Biochemist: The target is 72 kDa type IV collagenase from Camponotus floridanus, possibly just one domain of it. Its binding site mixes acids and bases with tyrosine, phenylalanine and proline. What does that ask of an antibody?

Structural biologist: Two things at once: charges that meet their opposites, and side chains that cover the greasy and aromatic patches between them. The structures and binding changes here are all computed, not measured.

Biochemist: Here are the sequences, with residues numbered sequentially along each chain.
Target: MNRRLYIARKRNVWPIDMRERRYGAPFSFADYFKFLPRNLTRVSAVYQRPSGDIAIFAGDYVYLADSNFHLKAGWPRSVEYVEFPRDARINAAINTHVRRSYVIYNDDKIAEINDCVMTVARHNALRDMFSGIPFAITAAFRHVDGNLYFLKKREYYACSEFLDAIISVPSILAYWE
Starting design, VH and VL: VH: EVQLVQSGAEVKKPGASVKVSCKASGYDFYGHPMHWVRQAPGQGLEWMGRIYFGDGETNYAQKFQGRVTMTRDTSISTAYMELSRLRSDDTAVYYCARGMSYYWGQGTLVTVSS VL: QSVLTQPPSVSEAPRQRVTISCSGSSSNTDISSEHWYQQLPGKAPKLLIYYNDIRDAGVSDRFSGSKSGTSASLAISGLQSEDEADYYCAARDVNTLVTVFGGGTKLTVL

Co-folded model of the target and the binder:
């Protein structure tokens, strides 16, 4: 994990300084992850695993890269391979403060990831894991302030992992493409 | 469309080996696993193992560990299952299936008799 | 198999509803999600429901799946004679990555 917040949308990544509430300059995923197909139209989600590896959801595939951005042997693998439903649409991915990794998919579902083998351990309804966040969130991230943040459009929802507390405030939306 | 076409029926004697093929078409063979499942006459489904085509990694059911070998030839989009040291209770229909069995081959009857 | 337990048979009258259970064994907390297959006599199995409650394309909405705790169920409403088949649940052990099938349930429509 780089300690800076990054939001991915389509083919770009925006670094975010939450303390100063501003976006940095965007950069292309292709500049970092040269193994991605050139015709890729979007990246659905990215998270850093507890091991330091980077998991990338793009198209129907999962890419697993090491901390030096090199694709690991045996990857990419289909989302079916890692135990998502066929044609799953990935909304967001997050590694929490207690080192649990989750992927939100199909707007209202959540998968707990077994990071030892990079496969889904359990499937649940999103509302059963994180009550009070809306369906169809677009990004999720862990913040150094101790909260998890879930984004939808221009809004964000802060959640304490212990209190399930939700705050809807004016959002930061990544428009720079 | 996705198609899985298996090799034809075989008759074997006890102690022999059998190698069943499964040719895939209509999808990206490289990025998807292939499962092998068998069904003895009048019995339920029994998972044998799977192979990941990208790196050839396999997982086998404990019952078949040491007797089963799963391989693939990516150039012709074909997976193989070989079962050695056959016994009469290995008589079954052997299926290949893609993913968590979203698509199944037609099955291959293997008869083991003396 | 003893890891996923199904009743050996169920029966019900036409147009009624039946449920088929699938219960895990001592590794119940290590089973990820359950899938359901229909096997007509002499045919290869056909996927009906995957990941507990998602119907496969072309499967009638008379078929539905659910999971509560370590037990999963397949429900078939509006029973028809064409529903007579063997039904299997399956799941993946999350630690060993091995797939397990239940023993199967024969459905009879009276």
């Amino acid at each position: 994990m780089n300690r800076r917040l990054y939001i991915a949308r389509k083919r770009n990544v925006w670094p975010i300084d939450m303390r100063e509430r501003r976006y940095g300059a965007p950069f292309s995923f292709a500049d970092y992850f040269k193994f991605l197909p050139r015709n890729l139209t979007r990246v659905s989600a990215v998270y850093q695993r507890p091991s330091g590896d980077i998991a990338i959801f793009a198209g129907d595939y999962v890419y697993l890269a090491d901390s030096n951005f090199h694709l690991k042997a045996g990857w990419p693998r289909s989302v079916e391979y890692v135990e998502f439903p066929r044609d799953a649409r990935i909304n967001a991915a997050i590694n929490t403060h207690v080192r649990r990794s989750y992927v939100i998919y199909n707007d209202d579902k959540i998968a707990e990831i077994n990071d030892c083998v990079m496969t889904v351990a359990r499937h649940n309804a999103l509302r059963d894991m994180f009550s009070g966040i809306p369906f169809a969130i677009t990004a999720a991230f862990r913040h150094v302030d101790g909260n998890l943040y879930f984004l939808k459009k221009r809004e964000y929802y802060a959640c304490s992992e212990f209190l399930d507390a939700i705050i809807s405030v004016p959002s930061i939306l990544a428009y720079w493409e | 469309e996705v198609q899985l076409v298996q090799s034809g029926a075989e008759v074997k004697k006890p102690g022999a080996s059998v190698k069943v093929s499964c040719k895939a078409s209509g999808y990206d063979f490289y990025g998807h696993p292939m499962h092998w499942v068998r069904q003895a006459p009048g019995q339920g489904l029994e998972w044998m193992g799977r192979i990941y085509f990208g790196d050839g990694e396999t997982n086998y059911a404990q019952k078949f560990q040491g007797r089963v070998t799963m391989t693939r030839d990516t150039s012709i989009s074909t997976a193989y299952m070989e079962l050695s040291r056959l016994r009469s209770d290995d008589t079954a229909v052997y299926y290949c299936a893609r993913g968590m069995s979203y698509y199944w081959g037609q099955g291959t009857l293997v008869t083991v008799s003396s | 198999q003893s890891v996923l337990t199904q009743p050996p048979s169920v029966s019900e009258a036409p147009r009624q509803r039946v449920t088929i259970s699938c219960s895990g064994s001592s590794s119940n907390t290590d089973i990820s999600s359950e899938h359901w297959y229909q096997q007509l006599p002499g045919k290869a199995p056909k996927l009906l429901i995957y990941y507990n409650d998602i119907r496969d394309a072309g499967v009638s909405d008379r078929f539905s799946g659910s999971k509560s705790g370590t037990s999963a169920s397949l429900a078939i409403s509006g029973l028809q004679s064409e529903d007579e088949a063997d039904y299997y649940c399956a799941a993946r052990d999350v630690n060993t990555l091995v797939t397990v099938f239940g023993g199967g349930t024969k459905l009879t429509v009276l």

Structural biologist: In the starting model, VH sits over the target's R77, S78, E80 and Y81, while VL covers E83 to P85, K109 and the strand from V117 to H123.

Biochemist: The first trial edits CDR-L2 and CDR-L3 of VL. Is the Y51K/R92H variant a weaker or stronger partner for the target?

Structural biologist: Weaker, and by a wide margin, the model predicts. In the starting design, Y51 hydrogen-bonds to the backbone of the target's E83 and packs on F84, P85 and H123, while R92 forms a salt bridge with E83. Neither replacement can be placed reliably. A likely reason is that lysine has no aromatic ring and histidine is a weaker positive charge than arginine. The starting design remains the running best.

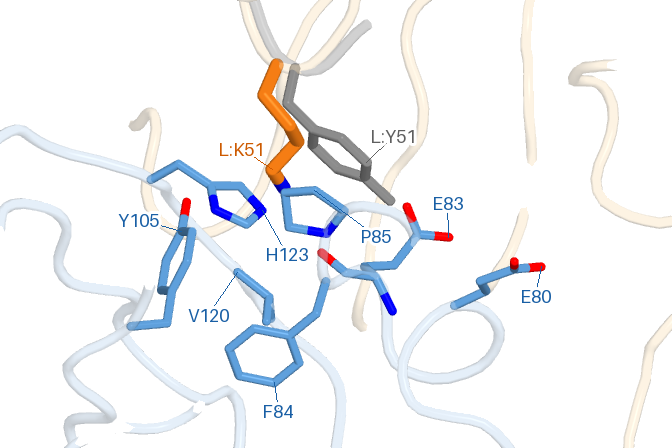
VL Y51K near the target's E83, F84, P85 and H123, with the old side chain gray, the new one orange and target residues blue. In every panel, a dashed line is a polar contact in that particular model; some don't hold up in repeat predictions, and the text doesn't count them.

Biochemist: Staying in CDR-L3, is it true that VL R92S/L97Y would leave binding to the target unaffected?

Structural biologist: No, binding would drop sharply, by prediction. R92 pairs with the target's E83, and L97 packs on V117. The model is unsure where S92 and Y97 go, so their new contacts can't be read. Serine carries no charge to answer E83, which may account for part of the loss; the share due to L97Y is unknown. The running best stands.

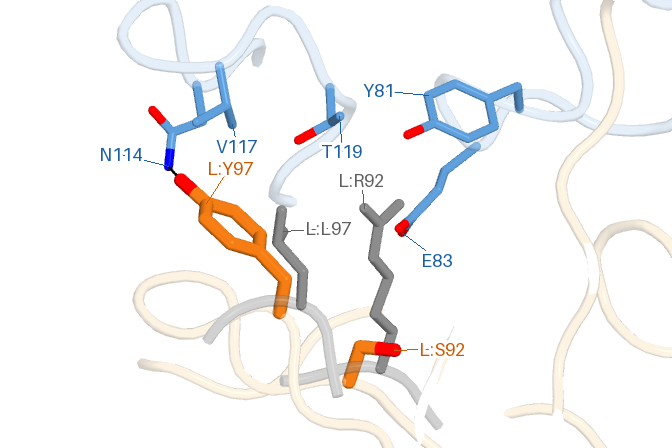
VL R92S and L97Y, with the target's E83 and V117 among the residues drawn.

Biochemist: Now two charged VH residues, in CDR-H2 and CDR-H3. Classify the effect of D55N/R98N on interface affinity: enhancing, neutral, or detrimental?

Structural biologist: Detrimental, according to the model, though less severely than the previous two trials. D55 forms a salt bridge with the target's R77, and R98 forms one with E80. Asparagine is neutral, so neither replacement can keep its ion pair, a plausible cause of the decline. The new side chains' positions are uncertain. The running best is unchanged.

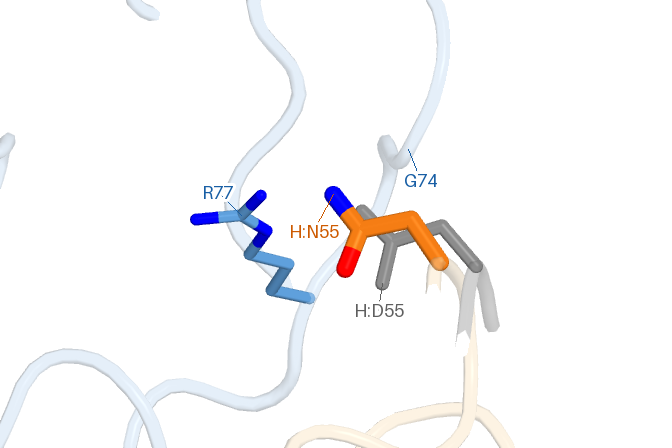
VH D55N beside the target's G74 and R77.

Biochemist: I'm tempted to drop VL R92G/L97S from the panel. Would that mean missing a better binder?

Structural biologist: No, drop it; the predicted binding falls a long way. The contacts at stake are again R92 with the target's E83 and L97 with V117. Glycine has no side chain and serine is small and polar, so both contacts probably go, though the model gives no dependable placement for either. The running best stays.

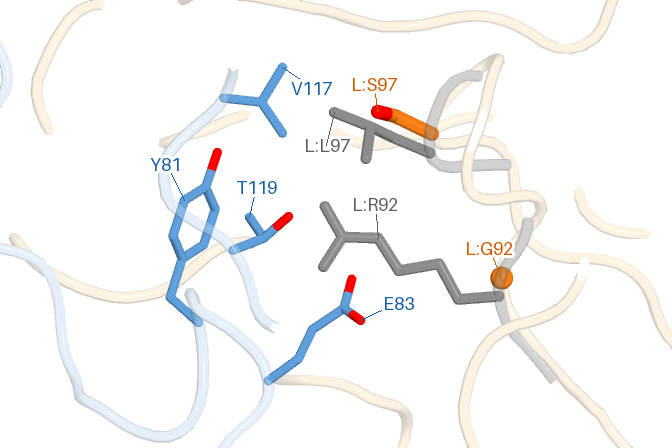
VL R92G and L97S, with the target's E83 and V117 among the residues drawn.

Biochemist: Suppose VH M100N/VL I54F were introduced into the binder. What would happen to its binding?

Structural biologist: It would likely improve, so this pair becomes the running best. VH M100 has only a glancing contact with the target's E83. N100 packs there, hydrogen-bonds through its side chain to the backbone of Y81, and through its own backbone to E80. In VL, I54 packs on P85; F54 keeps that contact and adds K109. Asparagine's polarity and phenylalanine's larger surface both seem suitable, but the trial can't divide the credit.

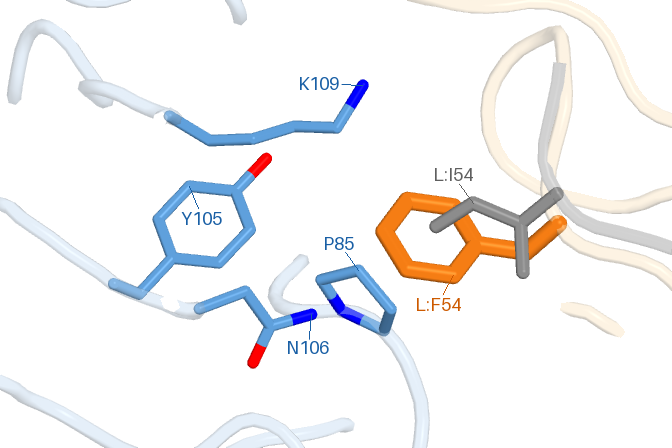
VL I54F near the target's P85, Y105, N106 and K109.

Biochemist: Next come CDR-H1 and that new asparagine. Is the VH G31D/N100D variant a weaker or stronger partner for the target?

Structural biologist: Apparently neither; predicted binding is about level. G31 had backbone hydrogen bonds to the target's S78, while D31 merely grazes Y81. D100 loses the contacts N100 made and sits near E80, acid against acid. VH D28 also loses its hydrogen bond to Y61. The contacts suggest a loss, so they don't explain the level result. The edits aren't carried forward.

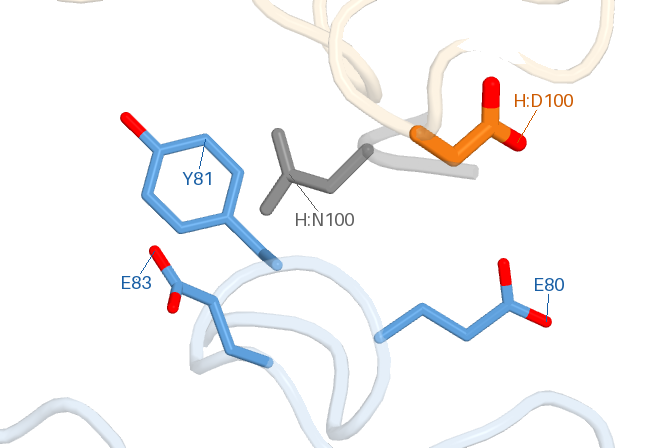
VH N100D near the target's E80, Y81 and E83.

Biochemist: Two tyrosines now go into VL, one in CDR-L2 and one in CDR-L3. Is it true that N52Y/T99Y would leave binding to the target unaffected?

Structural biologist: No, binding would rise, the model predicts, and the pair joins the running best. N52 and T99 had no lasting contact with the target. Y52 hydrogen-bonds to K109 and packs on H123; Y99 hydrogen-bonds to E83. Tyrosine can do both jobs, which probably helps. In VH, H32 also gains a hydrogen bond to E80, R50 a salt bridge with E83, and E57 a hydrogen bond to Y81. The two edits' shares can't be separated.

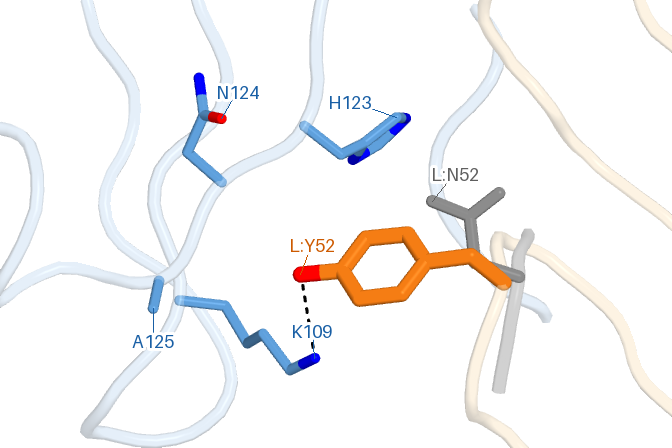
VL N52Y near the target's K109, H123, N124 and A125.

Biochemist: Back to CDR-H1. Classify the effect of VH D28T/G31D on interface affinity: enhancing, neutral, or detrimental?

Structural biologist: Neutral, as modelled. D28's hydrogen bond to the target's Y61 disappears, since T28 finds no stable partner. D31 makes that bond instead, packs on Y61 and retains a backbone hydrogen bond to S78. One aspartate may be standing in for the other. Elsewhere, VH R98 loses its salt bridge with E80 and VL L97 its packing on V117. The running best is kept.

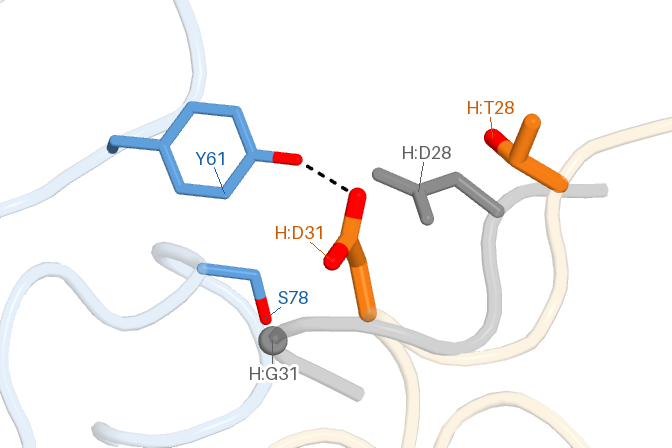
VH D28T and G31D near the target's Y61 and S78.

Biochemist: I'm tempted to drop VH E57K/VL D53S from the panel. Would that mean missing a better binder?

Structural biologist: No, drop it; binding is predicted to decline. VH E57 forms a salt bridge with the target's R77 and a hydrogen bond to Y81; K57 instead puts a positive charge near R77. VL D53 pairs with K109, and S53 makes no lasting contact. VL Y52 also stops packing on H123. Lost charge pairing is the likely theme, though either edit could dominate. The running best holds.

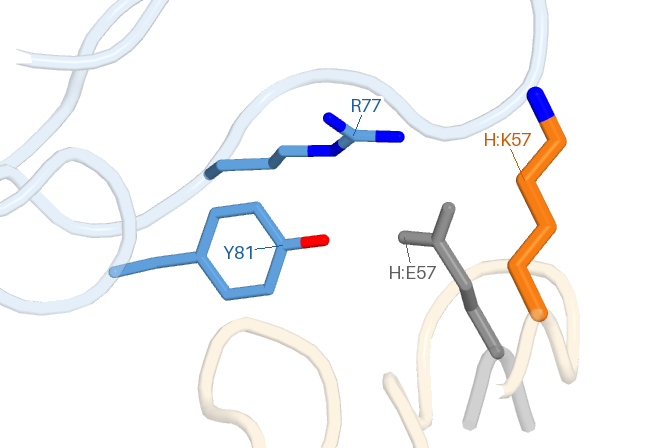
VH E57K beside the target's R77 and Y81.

Biochemist: Suppose VH Y52R/D55S, both in CDR-H2, were introduced into the binder. What would happen to its binding?

Structural biologist: It would probably weaken. Y52 hydrogen-bonds to the backbone of the target's P76 and packs on R77 and Y81; R52 keeps only the Y81 packing. D55 gives up its salt bridge with R77, and S55 just brushes Y81. VH E57 loses its contacts with R77 and Y81, and VH Y102 its bond to the backbone of R86, though H32 now packs on E80. Arginine is a poor neighbor for R77, a possible factor. The running best remains.

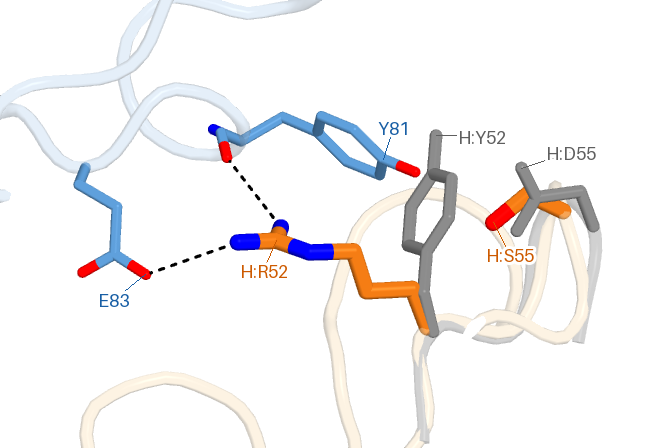
VH Y52R and D55S near the target's Y81 and E83.

Biochemist: Is the VH Y102R/VL Y99V variant a weaker or stronger partner for the target?

Structural biologist: Weaker, by prediction. VH Y102 packs on the target's E80 and R86 and hydrogen-bonds to the backbone of R86; R102 brings like charge to R86. VL Y99 hydrogen-bonds to E83, which valine's side chain cannot do. Three contacts elsewhere also go: VH R50 with E83, VH E57 with Y81, and VL D56 with R86. Repulsion at R86 may contribute, but the edits were tested together. The running best is unchanged.

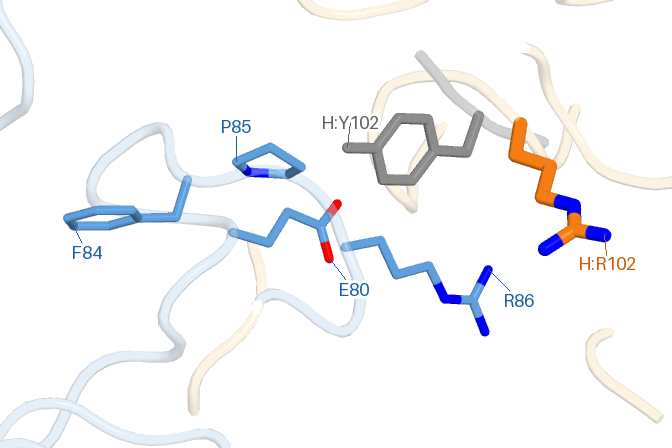
VH Y102R near the target's E80, F84, P85 and R86.

Biochemist: In VL, is it true that S32A/Y51S would leave binding to the target unaffected?

Structural biologist: No, binding would drop, the model says. S32 trades a hydrogen bond to the backbone of the target's A121 for packing on A121. Y51 loses its hydrogen bond to E83 and its packing on E83, F84 and P85; S51 touches only H123. Serine's small size probably matters here. New VH contacts, H32 on E80 and N100 to the backbone of F84, don't rescue it. The running best stands.

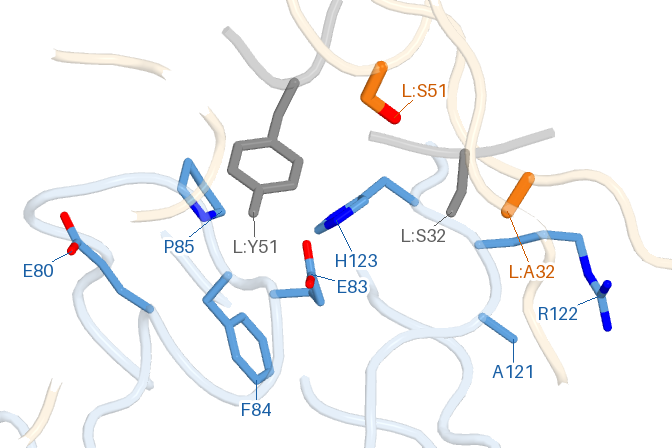
VL S32A and Y51S, with the target's E83, F84, P85, A121 and H123 among the residues drawn.

Biochemist: Classify the effect of VH G31N/VL D56Q on interface affinity: enhancing, neutral, or detrimental?

Structural biologist: Neutral, the prediction says. N31 packs on the target's Y61 and keeps a backbone hydrogen bond to S78. Q56, being uncharged, can't maintain D56's salt bridge with R86 and only skims it. VH E57 also loses its hydrogen bond to Y81. The new Y61 contact may offset some of this, but that is uncertain. The edits aren't adopted.

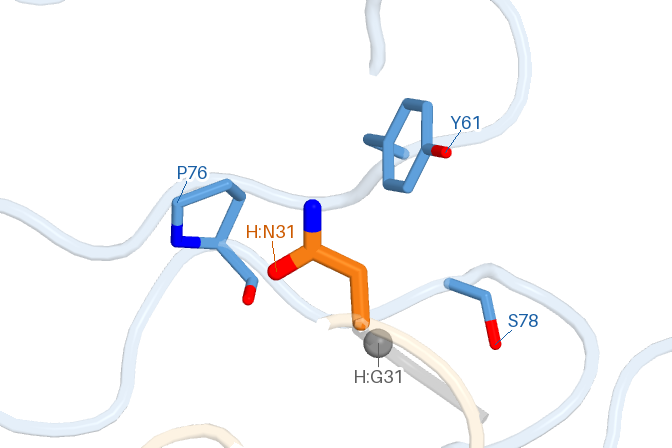
VH G31N near the target's Y61, P76 and S78.

Biochemist: I'm tempted to drop VH Y52Q/VL Y51V from the panel. Would that mean missing a better binder?

Structural biologist: No, drop it; modelled binding declines. VH Q52 hydrogen-bonds to the backbone of the target's G74 rather than P76 and still packs on Y81, but leaves R77. VL V51 still packs on P85 and H123 but loses E83 and F84. VH D55 and E57 also lose contacts with R77 and Y81 respectively, while VL F54 gains packing on Y105. Neither replacement is aromatic, a likely handicap. The running best stays.

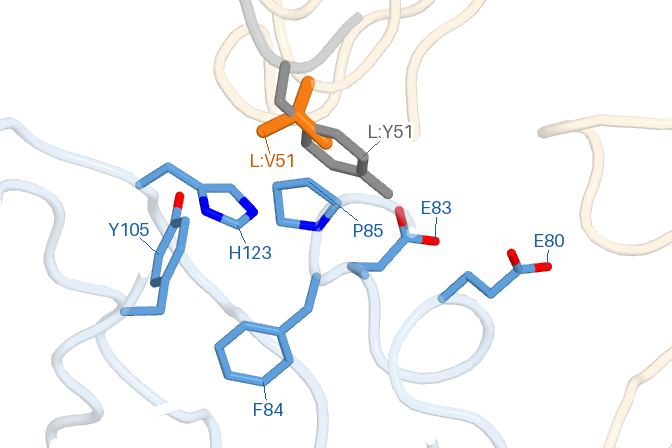
VL Y51V, with the target's E83, F84, P85 and H123 among the residues drawn.

Biochemist: Suppose VL D30Y/S32G, both in CDR-L1, were introduced into the binder. What would happen to its binding?

Structural biologist: Probably little change at all. D30 gives up a salt bridge with the target's R122, and Y30 finds no settled contact. S32 loses its hydrogen bond to the backbone of A121, with G32 just reaching H123. The lost contacts don't explain why predicted binding holds level. The running best is retained.

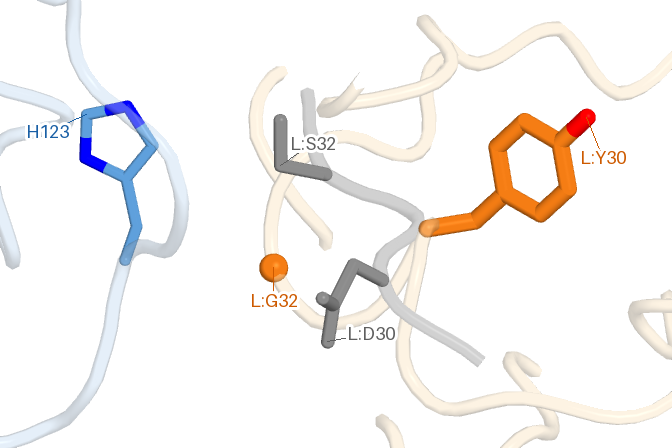
VL D30Y and S32G beside the target's H123.

Biochemist: Is the VH Y52E/VL D56G variant a weaker or stronger partner for the target?

Structural biologist: Weaker, it is predicted. VH E52 keeps packing on the target's Y81 but loses R77 and the hydrogen bond to the backbone of P76. VL G56 has no side chain to pair with R86. VH E57 and Y102 also lose hydrogen bonds, to Y81 and to the backbone of R86. Losing the tyrosine ring may hurt, since a negative charge near R77 doesn't compensate. The running best holds.

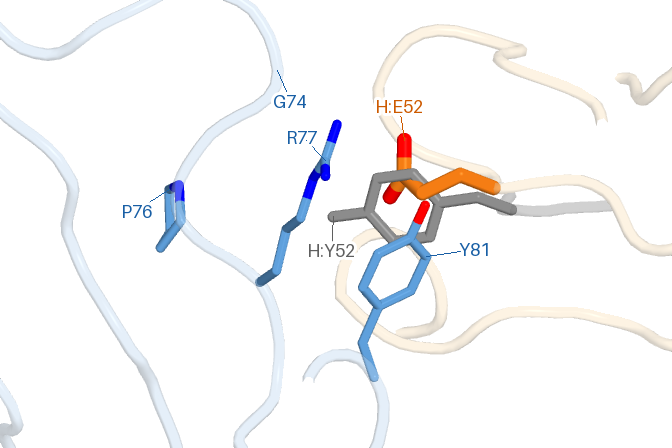
VH Y52E near the target's G74, P76, R77 and Y81.

Biochemist: Is it true that VH G31D/P33L would leave binding to the target unaffected?

Structural biologist: No, binding would rise, by prediction, and the pair becomes the running best. D31 hydrogen-bonds to the target's Y61, packs on it and keeps a backbone bond to S78. P33 packs on Y81; L33 adds packing on E80 and a backbone hydrogen bond to it. VH Y52 gains a bond to the backbone of S78, and E57 packs on Y81, although R50 and E57 lose salt bridges with E83 and R77. Leucine's larger greasy surface may help, but the pair shares the credit.

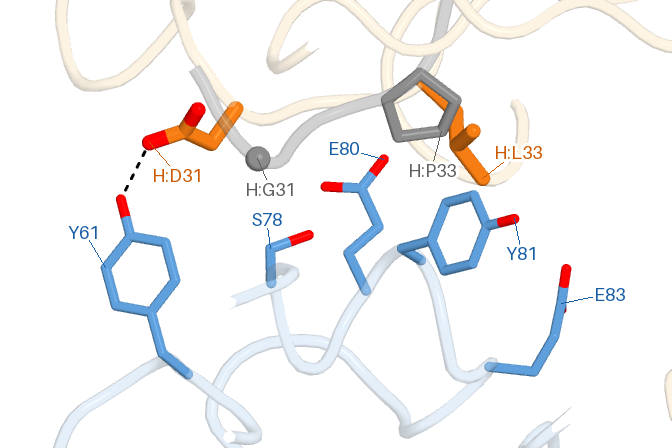
VH G31D and P33L near the target's Y61, S78, E80, Y81 and E83.

Biochemist: So which design finishes as the overall best?

Structural biologist: That last one. It combines VH G31D/P33L/M100N with VL N52Y/I54F/T99Y, and is predicted to bind far better than the start, with moderate confidence in its interface.
Final design, VH and VL: VH: EVQLVQSGAEVKKPGASVKVSCKASGYDFYDHLMHWVRQAPGQGLEWMGRIYFGDGETNYAQKFQGRVTMTRDTSISTAYMELSRLRSDDTAVYYCARGNSYYWGQGTLVTVSS VL: QSVLTQPPSVSEAPRQRVTISCSGSSSNTDISSEHWYQQLPGKAPKLLIYYYDFRDAGVSDRFSGSKSGTSASLAISGLQSEDEADYYCAARDVNTLVYVFGGGTKLTVL

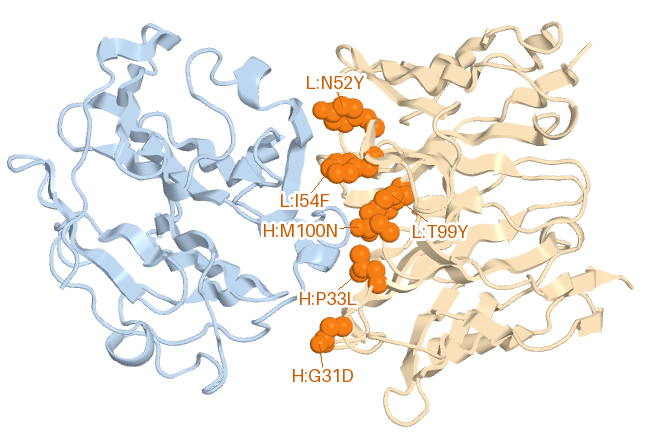
The whole final complex, with the target pale blue, the binder pale orange and the side chains that differ from the start shown as orange spheres.

Biochemist: What, then, does this target want from a binder?

Structural biologist: The predictions favor tyrosine at VH 52 and VL 51, against R77/Y81 and E83 to H123 respectively. Three replacements at each position all came with weaker binding, though always beside a second edit. They also favor arginine at VL 92 facing E83, and probably leucine at VL 97 on V117, though those two were mostly changed together. Tyrosine at VH 102 suits R86.

Biochemist: And the positions that improved?

Structural biologist: Aromatics at VL 52, 54 and 99, asparagine at VH 100 and leucine at VH 33 all arrived in winning pairs, so their separate worth is unproven. Aspartate at VH 31 reaches Y61, but it was level in two other pairings, so it's no guaranteed gain.

Biochemist: What should a designer avoid?

Structural biologist: Positive side chains facing R77 or R86, and small or neutral ones where a charge pair is in place. Acids at VH 55 and 57 and VL 53 look worth keeping, with the same doubt about paired edits. Not every salt bridge seems essential, though: trials that lost those of VL D30 and D56 could still come out level. The predictions favor keeping the aromatic core first, then matching charges around it.